A proline juts from a loop just ahead of a helix on our target, the mRNA interferase of Curtobacterium sp. Leaf261. Around it lie leucines, serines, a valine and charges of both signs. The binder is a nanobody of 125 residues. All structures and outcomes here are model predictions, and none has been tested experimentally.

Target sequence: MVIRRGDVHWARLTQTDGLVKRRPVLVVQADRFNRSRIGSVLVVPLTSNTAAGEYPGNVFVPSSVSGLARDSVVTTPEVRSLQRHEVDERIAELPLSLVRDVDRGLRLVLGL

Starting nanobody: EVQLVESGGGLVQPGGSLRLSCAASGVTSNDNAMGWFRQAPGKGREFVATHISEDGKSRTNYADSVKGRFTISRDNAGNSVYLQMNSLRAEDTAVYYCLFYDLSLDPDGKRKSYWGQGTQVTVSS

This is the structural model for those sequences.
């Protein structure tokens, strides 16, 4: 399975209560690392709670470009490190304009 | 204001084909996504396919349930999108909605989706 920055995948995420939930995630790891032997992938989850789009740095993603049933928000502060085997099938490639919005949000929330 | 008009729906036998069309008016940018969702009676709206045009490049996405059977395309002017539906099945019966999303607008809440009124596709023996 090819993992590329800017793609949306299903992934298995461990919640704070220890339960594993299948959630959509955006790959934010640079492709140089995605093509390497590194066993981990940096991702940001998408939430269907569209009110989250009001937080600075979060990015609204309509269902039309995510391929998901509902509109969603990329929650840029929730950067996660997953093992490659926890990343499942690709859903869609986000438009470059939305990837650029996520880049701006990541810079904001990471202080870069 | 973007407006969308769908056409091409109808009644067809299983294994048959239909071609849906959607014409957009009021489009001001070549950076946009156009595509199709569908809704069967009593079910939620389901993604079918999108054609994304951005920075002179295009790409397409398909739901797994339609891959290999449906093909989305867009005319060179970029204001119309088409859905060629082959090998139709009873489970493809739905109202098909065209959508438009403008990628050129400011990210701080000015982007929005536009929807057509829908066109009925019925696959019945």
């Amino acid at each position: 399975m090819v993992i590329r920055r800017g793609d949306v995948h299903w992934a298995r995420l461990t919640q704070t209560d220890g339960l594993v939930k299948r959630r959509p995630v955006l790959v934010v790891q640079a492709d140089r690392f995605n093509r390497s032997r590194i066993g981990s992938v940096l991702v940001v989850p998408l939430t269907s709670n569209t009110a989250a789009g009001e937080y600075p740095g979060n990015v609204f993603v309509p269902s039309s470009v995510s391929g998901l049933a509902r509109d969603s928000v990329v929650t840029t502060p929730e950067v996660r490190s997953l093992q490659r085997h926890e990343v499942d099938e690709r859903i869609a490639e986000l438009p470059l304009s939305l990837v650029r919005d996520v880049d701006r949000g990541l810079r904001l929330v990471l202080g870069l | 204001e973007v407006q969308l008009v769908e056409s091409g729906g109808g009644l067809v036998q299983p294994g048959g084909s239909l071609r849906l069309s959607c014409a957009a008016s009021g489009v001001t940018s070549n950076d946009n996504a156009m595509g199709w969702f569908r809704q069967a009676p009593g079910k939620g709206r389901e993604f079918v396919a999108t054609h994304i045009s951005e920075d002179g490049k295009s790409r397409t996405n398909y739901a797994d349930s339609v891959k290999g059977r449906f093909t989305i395309s867009r005319d060179n002017a970029g204001n119309s999108v088409y859905l060629q539906m082959n090998s139709l099945r009873a489970e493809d019966t739905a109202v098909y909605y065209c959508l438009f999303y403008d990628l050129s607008l400011d990210p701080d809440g000015k982007r929005k989706s536009y929807w057509g009124q829908g066109t009925q596709v019925t696959v019945s023996s």

Numbering runs sequentially along each chain, without an antibody scheme. Substitutions are always in the binder, and each mutant is built on and compared with the reference, the best design so far.

Does Arg59Lys do anything to binding? In CDR2, Arg59 packs against target Glu93, forms a salt bridge with it and hydrogen-bonds to the target's Leu94 backbone. Yes, it strengthens predicted binding, and this mutant becomes the reference. Lysine keeps the packing and salt bridge but loses the hydrogen bond, so the contacts do not explain the gain.

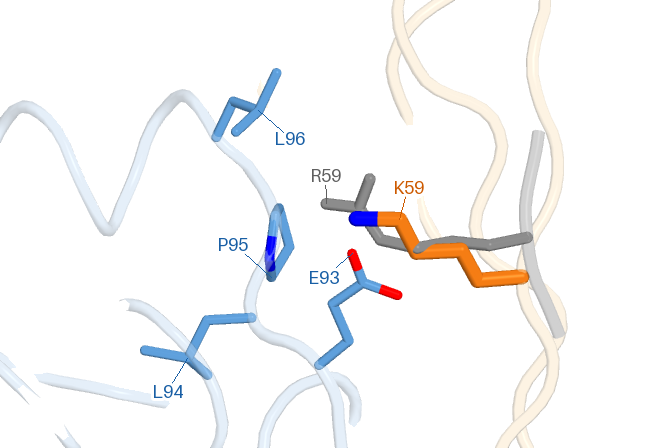
Arg59Lys beside target Glu93 and Leu94, with the old side chain gray, the new one orange and target residues blue. These views use one predicted model apiece and draw its polar contacts as dashes; the description keeps to bonds found in a majority of the models.

Suppose we introduce Leu103Phe in CDR3, where leucine rests on target Pro95: what happens? Predicted binding decreases. Phenylalanine touches both Pro95 and Leu98 of the target, but binder Tyr101 loses target Val65. The larger ring may gain its contact at a neighbor's expense.

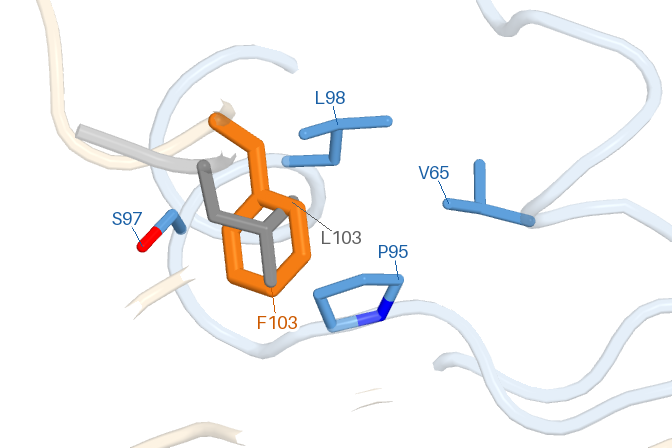
Leu103Phe with target Val65, Pro95 and Leu98.

Is the target held more firmly with Glu54Gln + Lys59Arg? Lys59 pairs with target Glu93. Glu54, in CDR2, packs on target Pro95 and Leu96 and hydrogen-bonds to the Leu96 and Ser97 backbone and the Ser97 side chain. No, far less firmly in the model, which finds no reliable pose. Only Gln54 separates this mutant from the starting design, so the lost charge is the likely cause: a carboxylate suits the exposed backbone NH groups at the start of a helix.

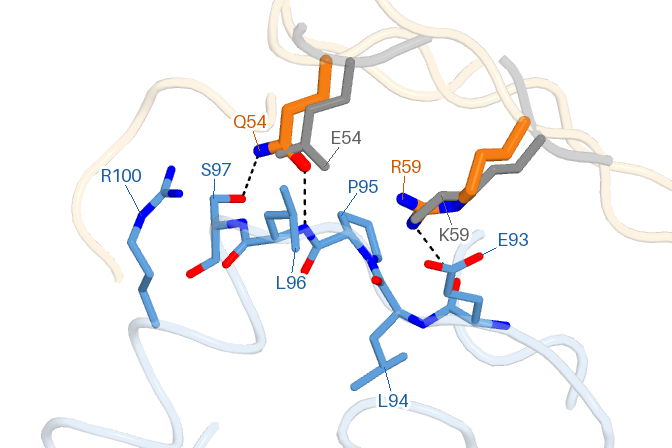
Glu54Gln + Lys59Arg with target Glu93, Pro95, Leu96 and Ser97.

Does Lys59Arg + Arg111Val affect binding? Lys59 bridges to target Glu93, and Arg111 in CDR3 to target Asp101. Yes, it greatly weakens predicted binding, leaving the placement uncertain. Arg59 merely restores the starting residue, which points to valine's inability to pair with Asp101.

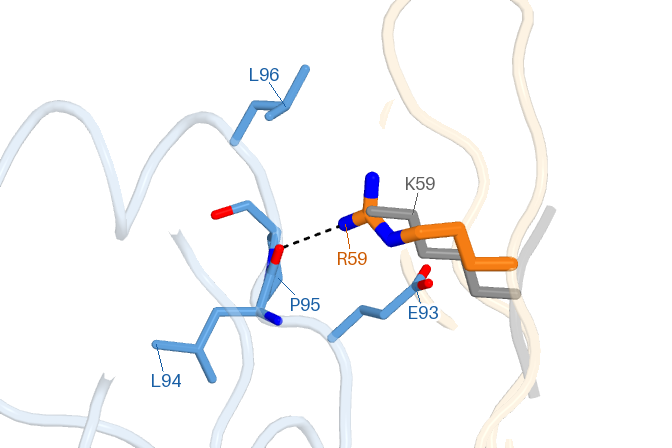
The Lys59Arg substitution with target Glu93 and Leu94.

What happens with Glu54Asp + Leu105Ala? Glu54 grips the start of the target helix, while Leu105 in CDR3 has no lasting target contact. Computed binding falls sharply, and no dependable pose emerges. Aspartate may be too short to reach the backbone, although an effect of Ala105 on the loop cannot be excluded.

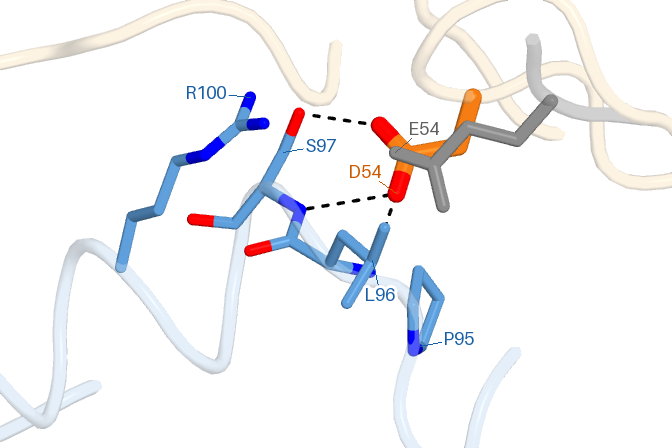
The Glu54Asp substitution with target Pro95, Leu96 and Ser97.

Does Leu103Tyr, replacing the leucine on target Pro95, give a firmer hold? No, the predicted hold is much weaker, with no convincing arrangement. Both aromatic rings have now done worse than leucine, and tyrosine's hydroxyl may add a polar group that this nonpolar patch cannot satisfy.

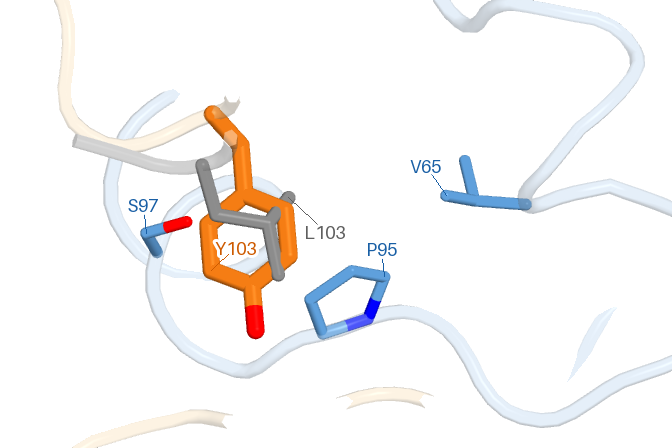
Leu103Tyr with target Val65, Pro95 and Ser97.

Does Tyr101Phe make any difference? This CDR3 tyrosine lies against target Pro62 and Val65. Yes, it weakens modelled binding severely, and the nanobody cannot be placed with confidence. Only a hydroxyl is removed, and no hydrogen bond from it to the target was seen, so the contacts leave this unexplained.

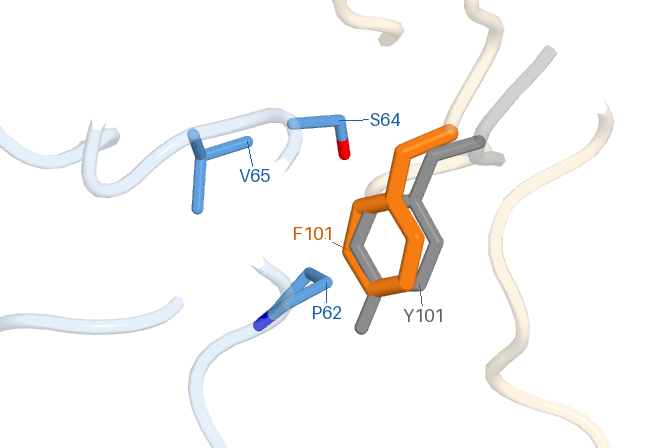
Tyr101Phe with target Pro62, Ser64 and Val65.

Suppose Glu54Ser replaces the glutamate bonded to target Leu96 and Ser97: what follows? Predicted binding drops steeply, without a settled pose. Serine can form hydrogen bonds, but it probably lacks both the reach and the charge needed here.

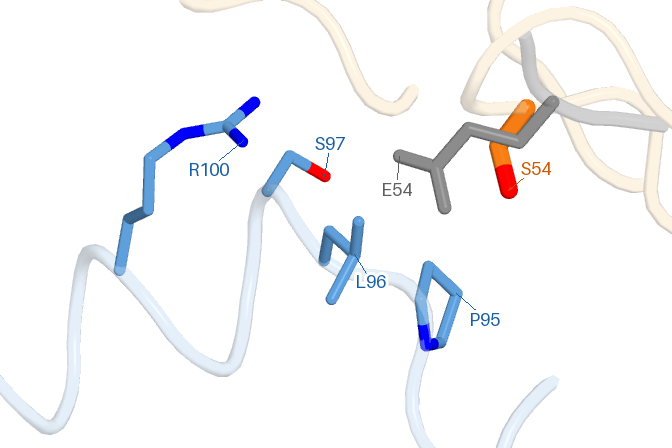
Glu54Ser with target Pro95, Leu96 and Ser97.

Is binding firmer with Glu54Pro + Leu103Met? Both original residues touch target Pro95, and Glu54 also bonds to the helix beyond it. No, it is predicted to be far weaker, and no trustworthy complex forms. Proline has no carboxylate and may distort CDR2, while methionine's share cannot be separated out.

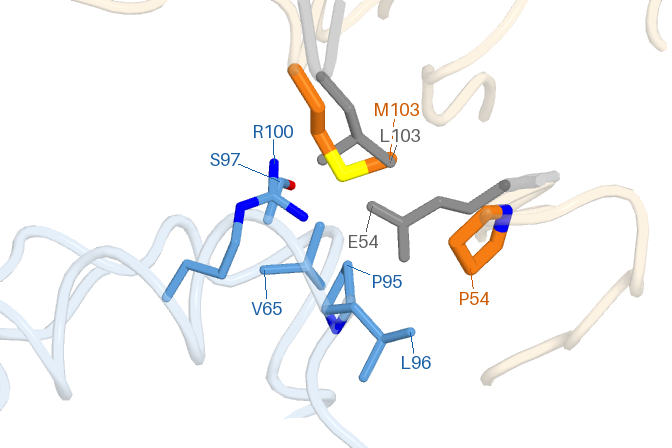
Glu54Pro + Leu103Met with target Pro95, Leu96 and Ser97.

Does Glu54Asp + Leu103Phe, at the same two positions on target Pro95, alter binding? Yes, it weakens computed binding greatly, and the pose is unresolved. Phe103 alone was worse but still docked, so the shortened acid probably accounts for the further loss.

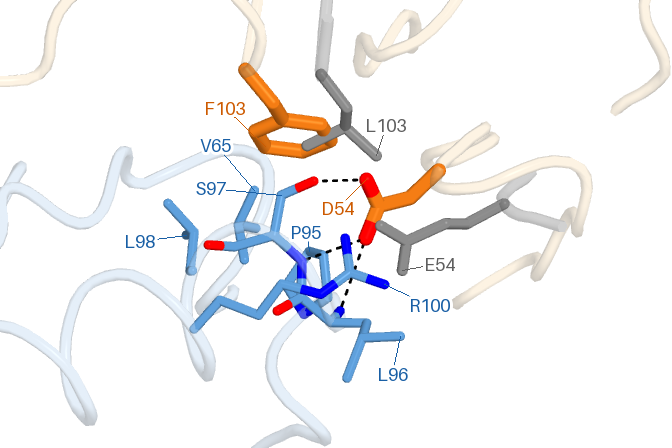
Glu54Asp + Leu103Phe with target Pro95, Leu96, Ser97 and Leu98.

What happens if we introduce Thr50Tyr + Tyr101Trp? Thr50 in CDR2 packs on target Ser64 and hydrogen-bonds to its backbone, while Tyr101 covers target Pro62 and Val65. Predicted binding decreases sharply, with no credible docking. Two enlarged side chains may crowd the same short stretch of target, though neither can be blamed individually.

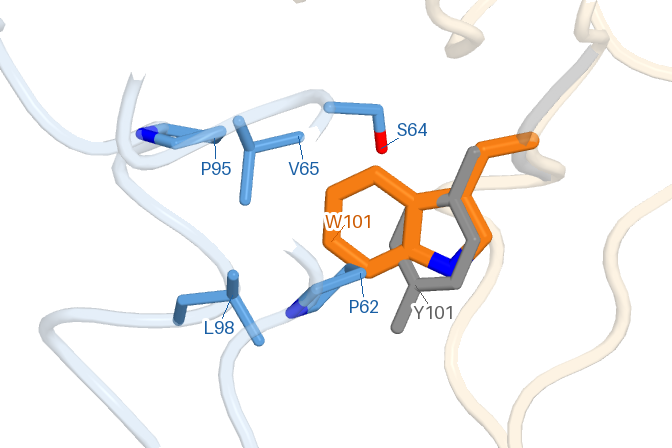
The Tyr101Trp substitution, laid onto the reference pose, with target Pro62, Ser64 and Val65.

Does Lys59Arg + Arg111Asp hold the target more firmly? The old residues form salt bridges with target Glu93 and Asp101, respectively. No, much less firmly by prediction, and the orientation is uncertain. Arg59 was workable at the start, so the likely trouble is Asp111, which would face Asp101 with a like charge.

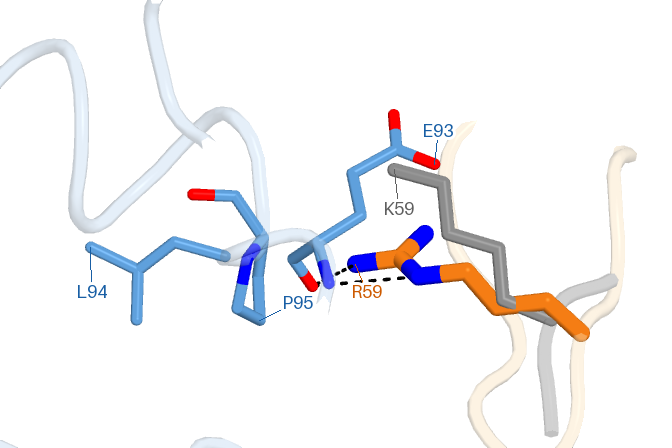
The Lys59Arg substitution with target Glu93, Leu94 and Pro95.

Does Tyr101Ala, which removes the ring lying on target Pro62 and Val65, do anything? Not really: it is about neutral in the model, and the reference stays. Alanine keeps only Pro62, while framework Phe37 gives up target Ser64 and picks up Gly67, Leu68 and Ala69. That shift may compensate. Neither ring nor hydroxyl appears essential, which makes the phenylalanine result more puzzling.

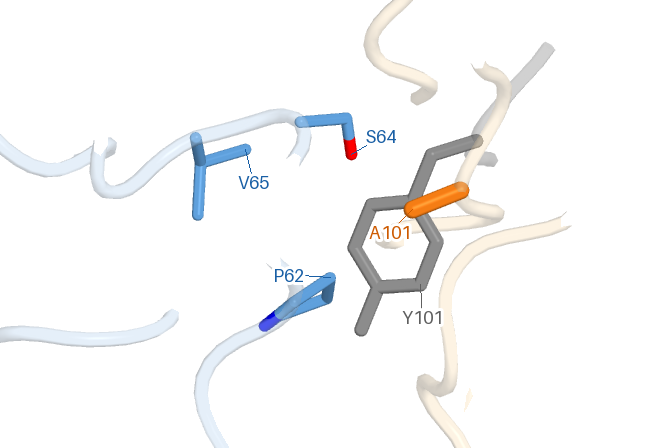
Tyr101Ala with target Pro62, Ser64 and Val65.

What comes of Tyr101Lys + Leu103Asp, where the old side chains cover target Pro62, Val65 and Pro95? Expected binding falls a long way, and no pose is well supported. Burying charges against nonpolar residues is probably costly, but the two substitutions cannot be judged separately.

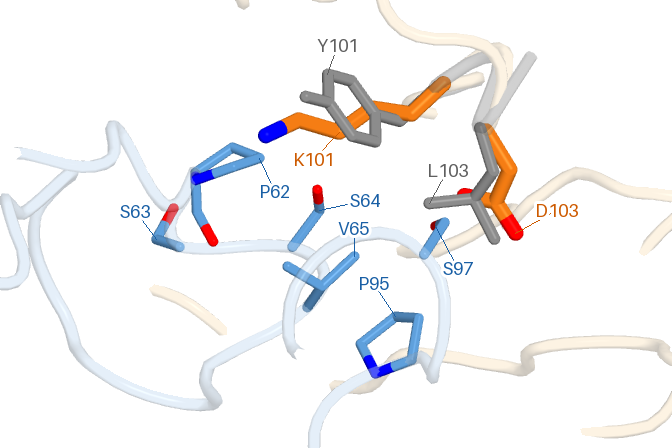
Tyr101Lys + Leu103Asp, laid onto the reference pose, with target Pro62, Val65 and Pro95.

Is the hold firmer with Arg111Asn, at the salt bridge to target Asp101? No, it is predicted to be far looser, with no clear placement. Asparagine is polar but short and neutral, which suggests that polarity alone cannot replace the long, positive side chain.

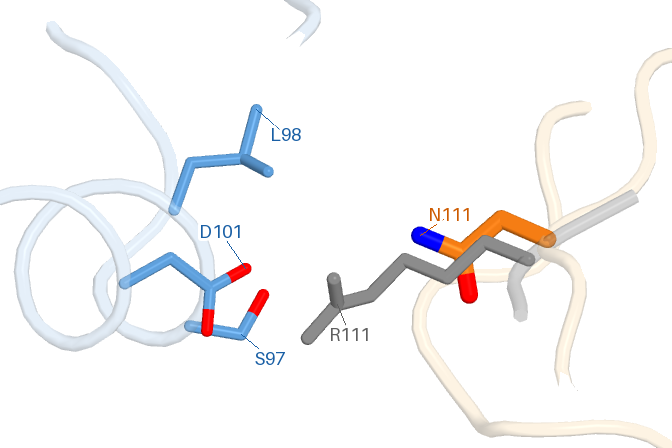
Arg111Asn with target Ser97, Leu98 and Asp101.

Does Arg111Pro, at that same partner of target Asp101, change binding? Yes, it weakens predicted binding heavily, and the model settles on no pose. Proline may strain CDR3, but the simplest explanation is the one shared with valine, aspartate and asparagine: the salt bridge cannot form.

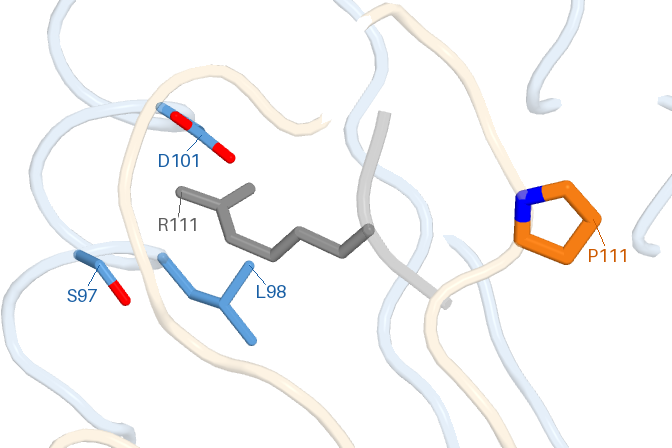
Arg111Pro, laid onto the reference pose, with target Ser97, Leu98 and Asp101.

Suppose we introduce Ala33Val in CDR1, where alanine only grazes target Val65: what happens? Predicted binding increases, and this mutant becomes the reference. Valine now packs against Val65, plausibly filling a small nonpolar gap. Elsewhere, binder Asp55 regains a salt bridge to target Arg100 seen in the starting design, and Thr50 loses its hydrogen bond to the target's Ser64 backbone.

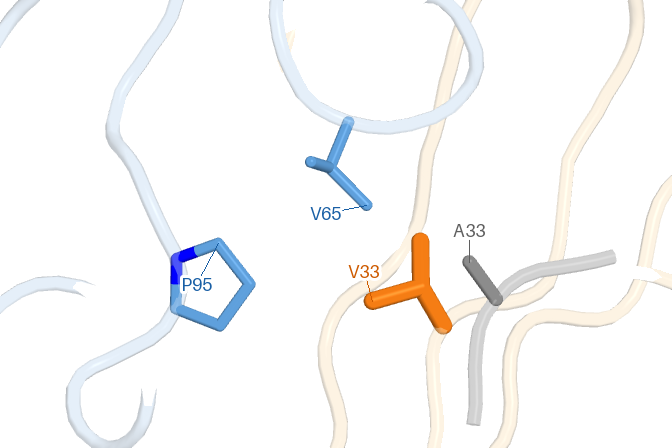
Ala33Val with target Val65 and Pro95.

Does Asp55Glu + Lys59Arg leave the target more firmly bound? Asp55 in CDR2 pairs with target Arg100, while Lys59 in this reference only packs on target Glu93. Yes, more firmly in the model, and both substitutions are carried forward. Glu55 keeps the Arg100 bridge, and Arg59 adds a bridge to Glu93 alongside its packing. Longer reach may help either pairing, but neither earns sole credit, especially as lysine was favored earlier.

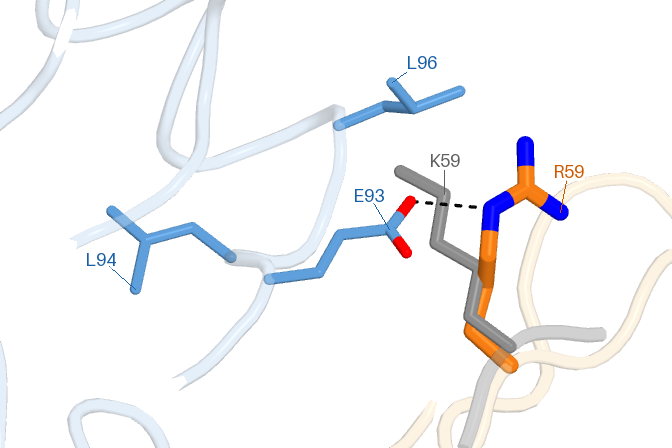
The Lys59Arg substitution with target Glu93, Leu94 and Leu96.

Does Leu99Thr + Tyr101Ala do anything to binding? In CDR3, Leu99 packs on target Ser64, and Tyr101 on target Pro62 and Val65. Yes, it strengthens predicted binding, and both are kept. Thr99 stays on Ser64, while Ala101 only brushes Ser64 and Val65. Binder Phe37 gains target Gly67 and Arg111 gains target Leu98, although binder Trp115 loses Ser64 and binder Lys67 approaches the like charge of target Arg90. Smaller side chains may let the surfaces settle together. Tyr101Ala was neutral in an earlier background, but Leu99Thr was never tried alone, so the credit stays with the pair.

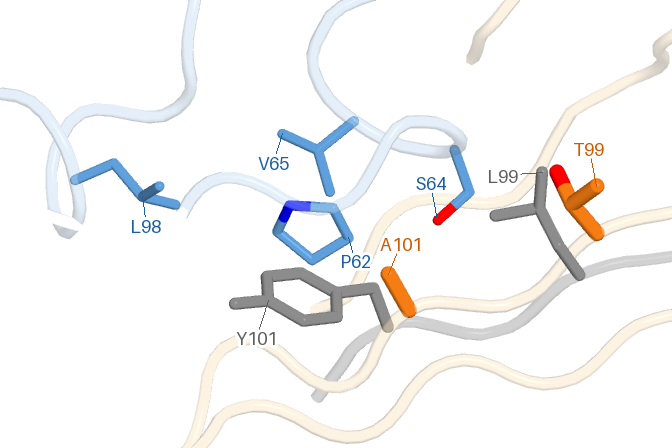
Leu99Thr + Tyr101Ala with target Pro62, Ser64, Val65 and Leu98.

This last mutant is the best overall, with a confidently modelled interface and far better predicted binding than the start. It carries Ala33Val + Asp55Glu + Leu99Thr + Tyr101Ala, with position 59 back at arginine.

Final nanobody: EVQLVESGGGLVQPGGSLRLSCAASGVTSNDNVMGWFRQAPGKGREFVATHISEEGKSRTNYADSVKGRFTISRDNAGNSVYLQMNSLRAEDTAVYYCTFADLSLDPDGKRKSYWGQGTQVTVSS

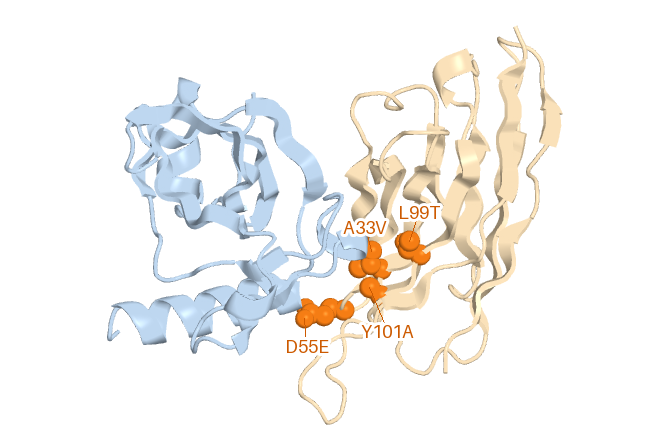
The whole final complex, with the target pale blue, the binder pale orange and side chains that differ from the start as orange spheres.

For this target, the predictions favor two charged anchors in the binder above all: Glu54 at the start of the target helix, on Leu96 and Ser97, and Arg111 opposite target Asp101. Every mutant that replaced either did far worse. Alongside them, the best design has glutamate at binder position 55 for target Arg100 and a positive residue at 59 for target Glu93, where the choice of lysine or arginine seems to depend on the surroundings.

Elsewhere, the predictions favor modest side chains: leucine at binder position 103 on target Pro95, supported by binder Ile52; valine at 33 on target Val65; and threonine at 99 with alanine at 101 near target Ser64. Framework Phe37 and Phe47 cover target Gly67, and binder Asn61 hydrogen-bonds to target Arg90 and the Glu93 backbone, though these positions were never varied. The changes to avoid are shortening or neutralizing either anchor, aromatic rings at 103, phenylalanine at 101, added bulk at 50 and 101 together, and charges at 101 and 103 together.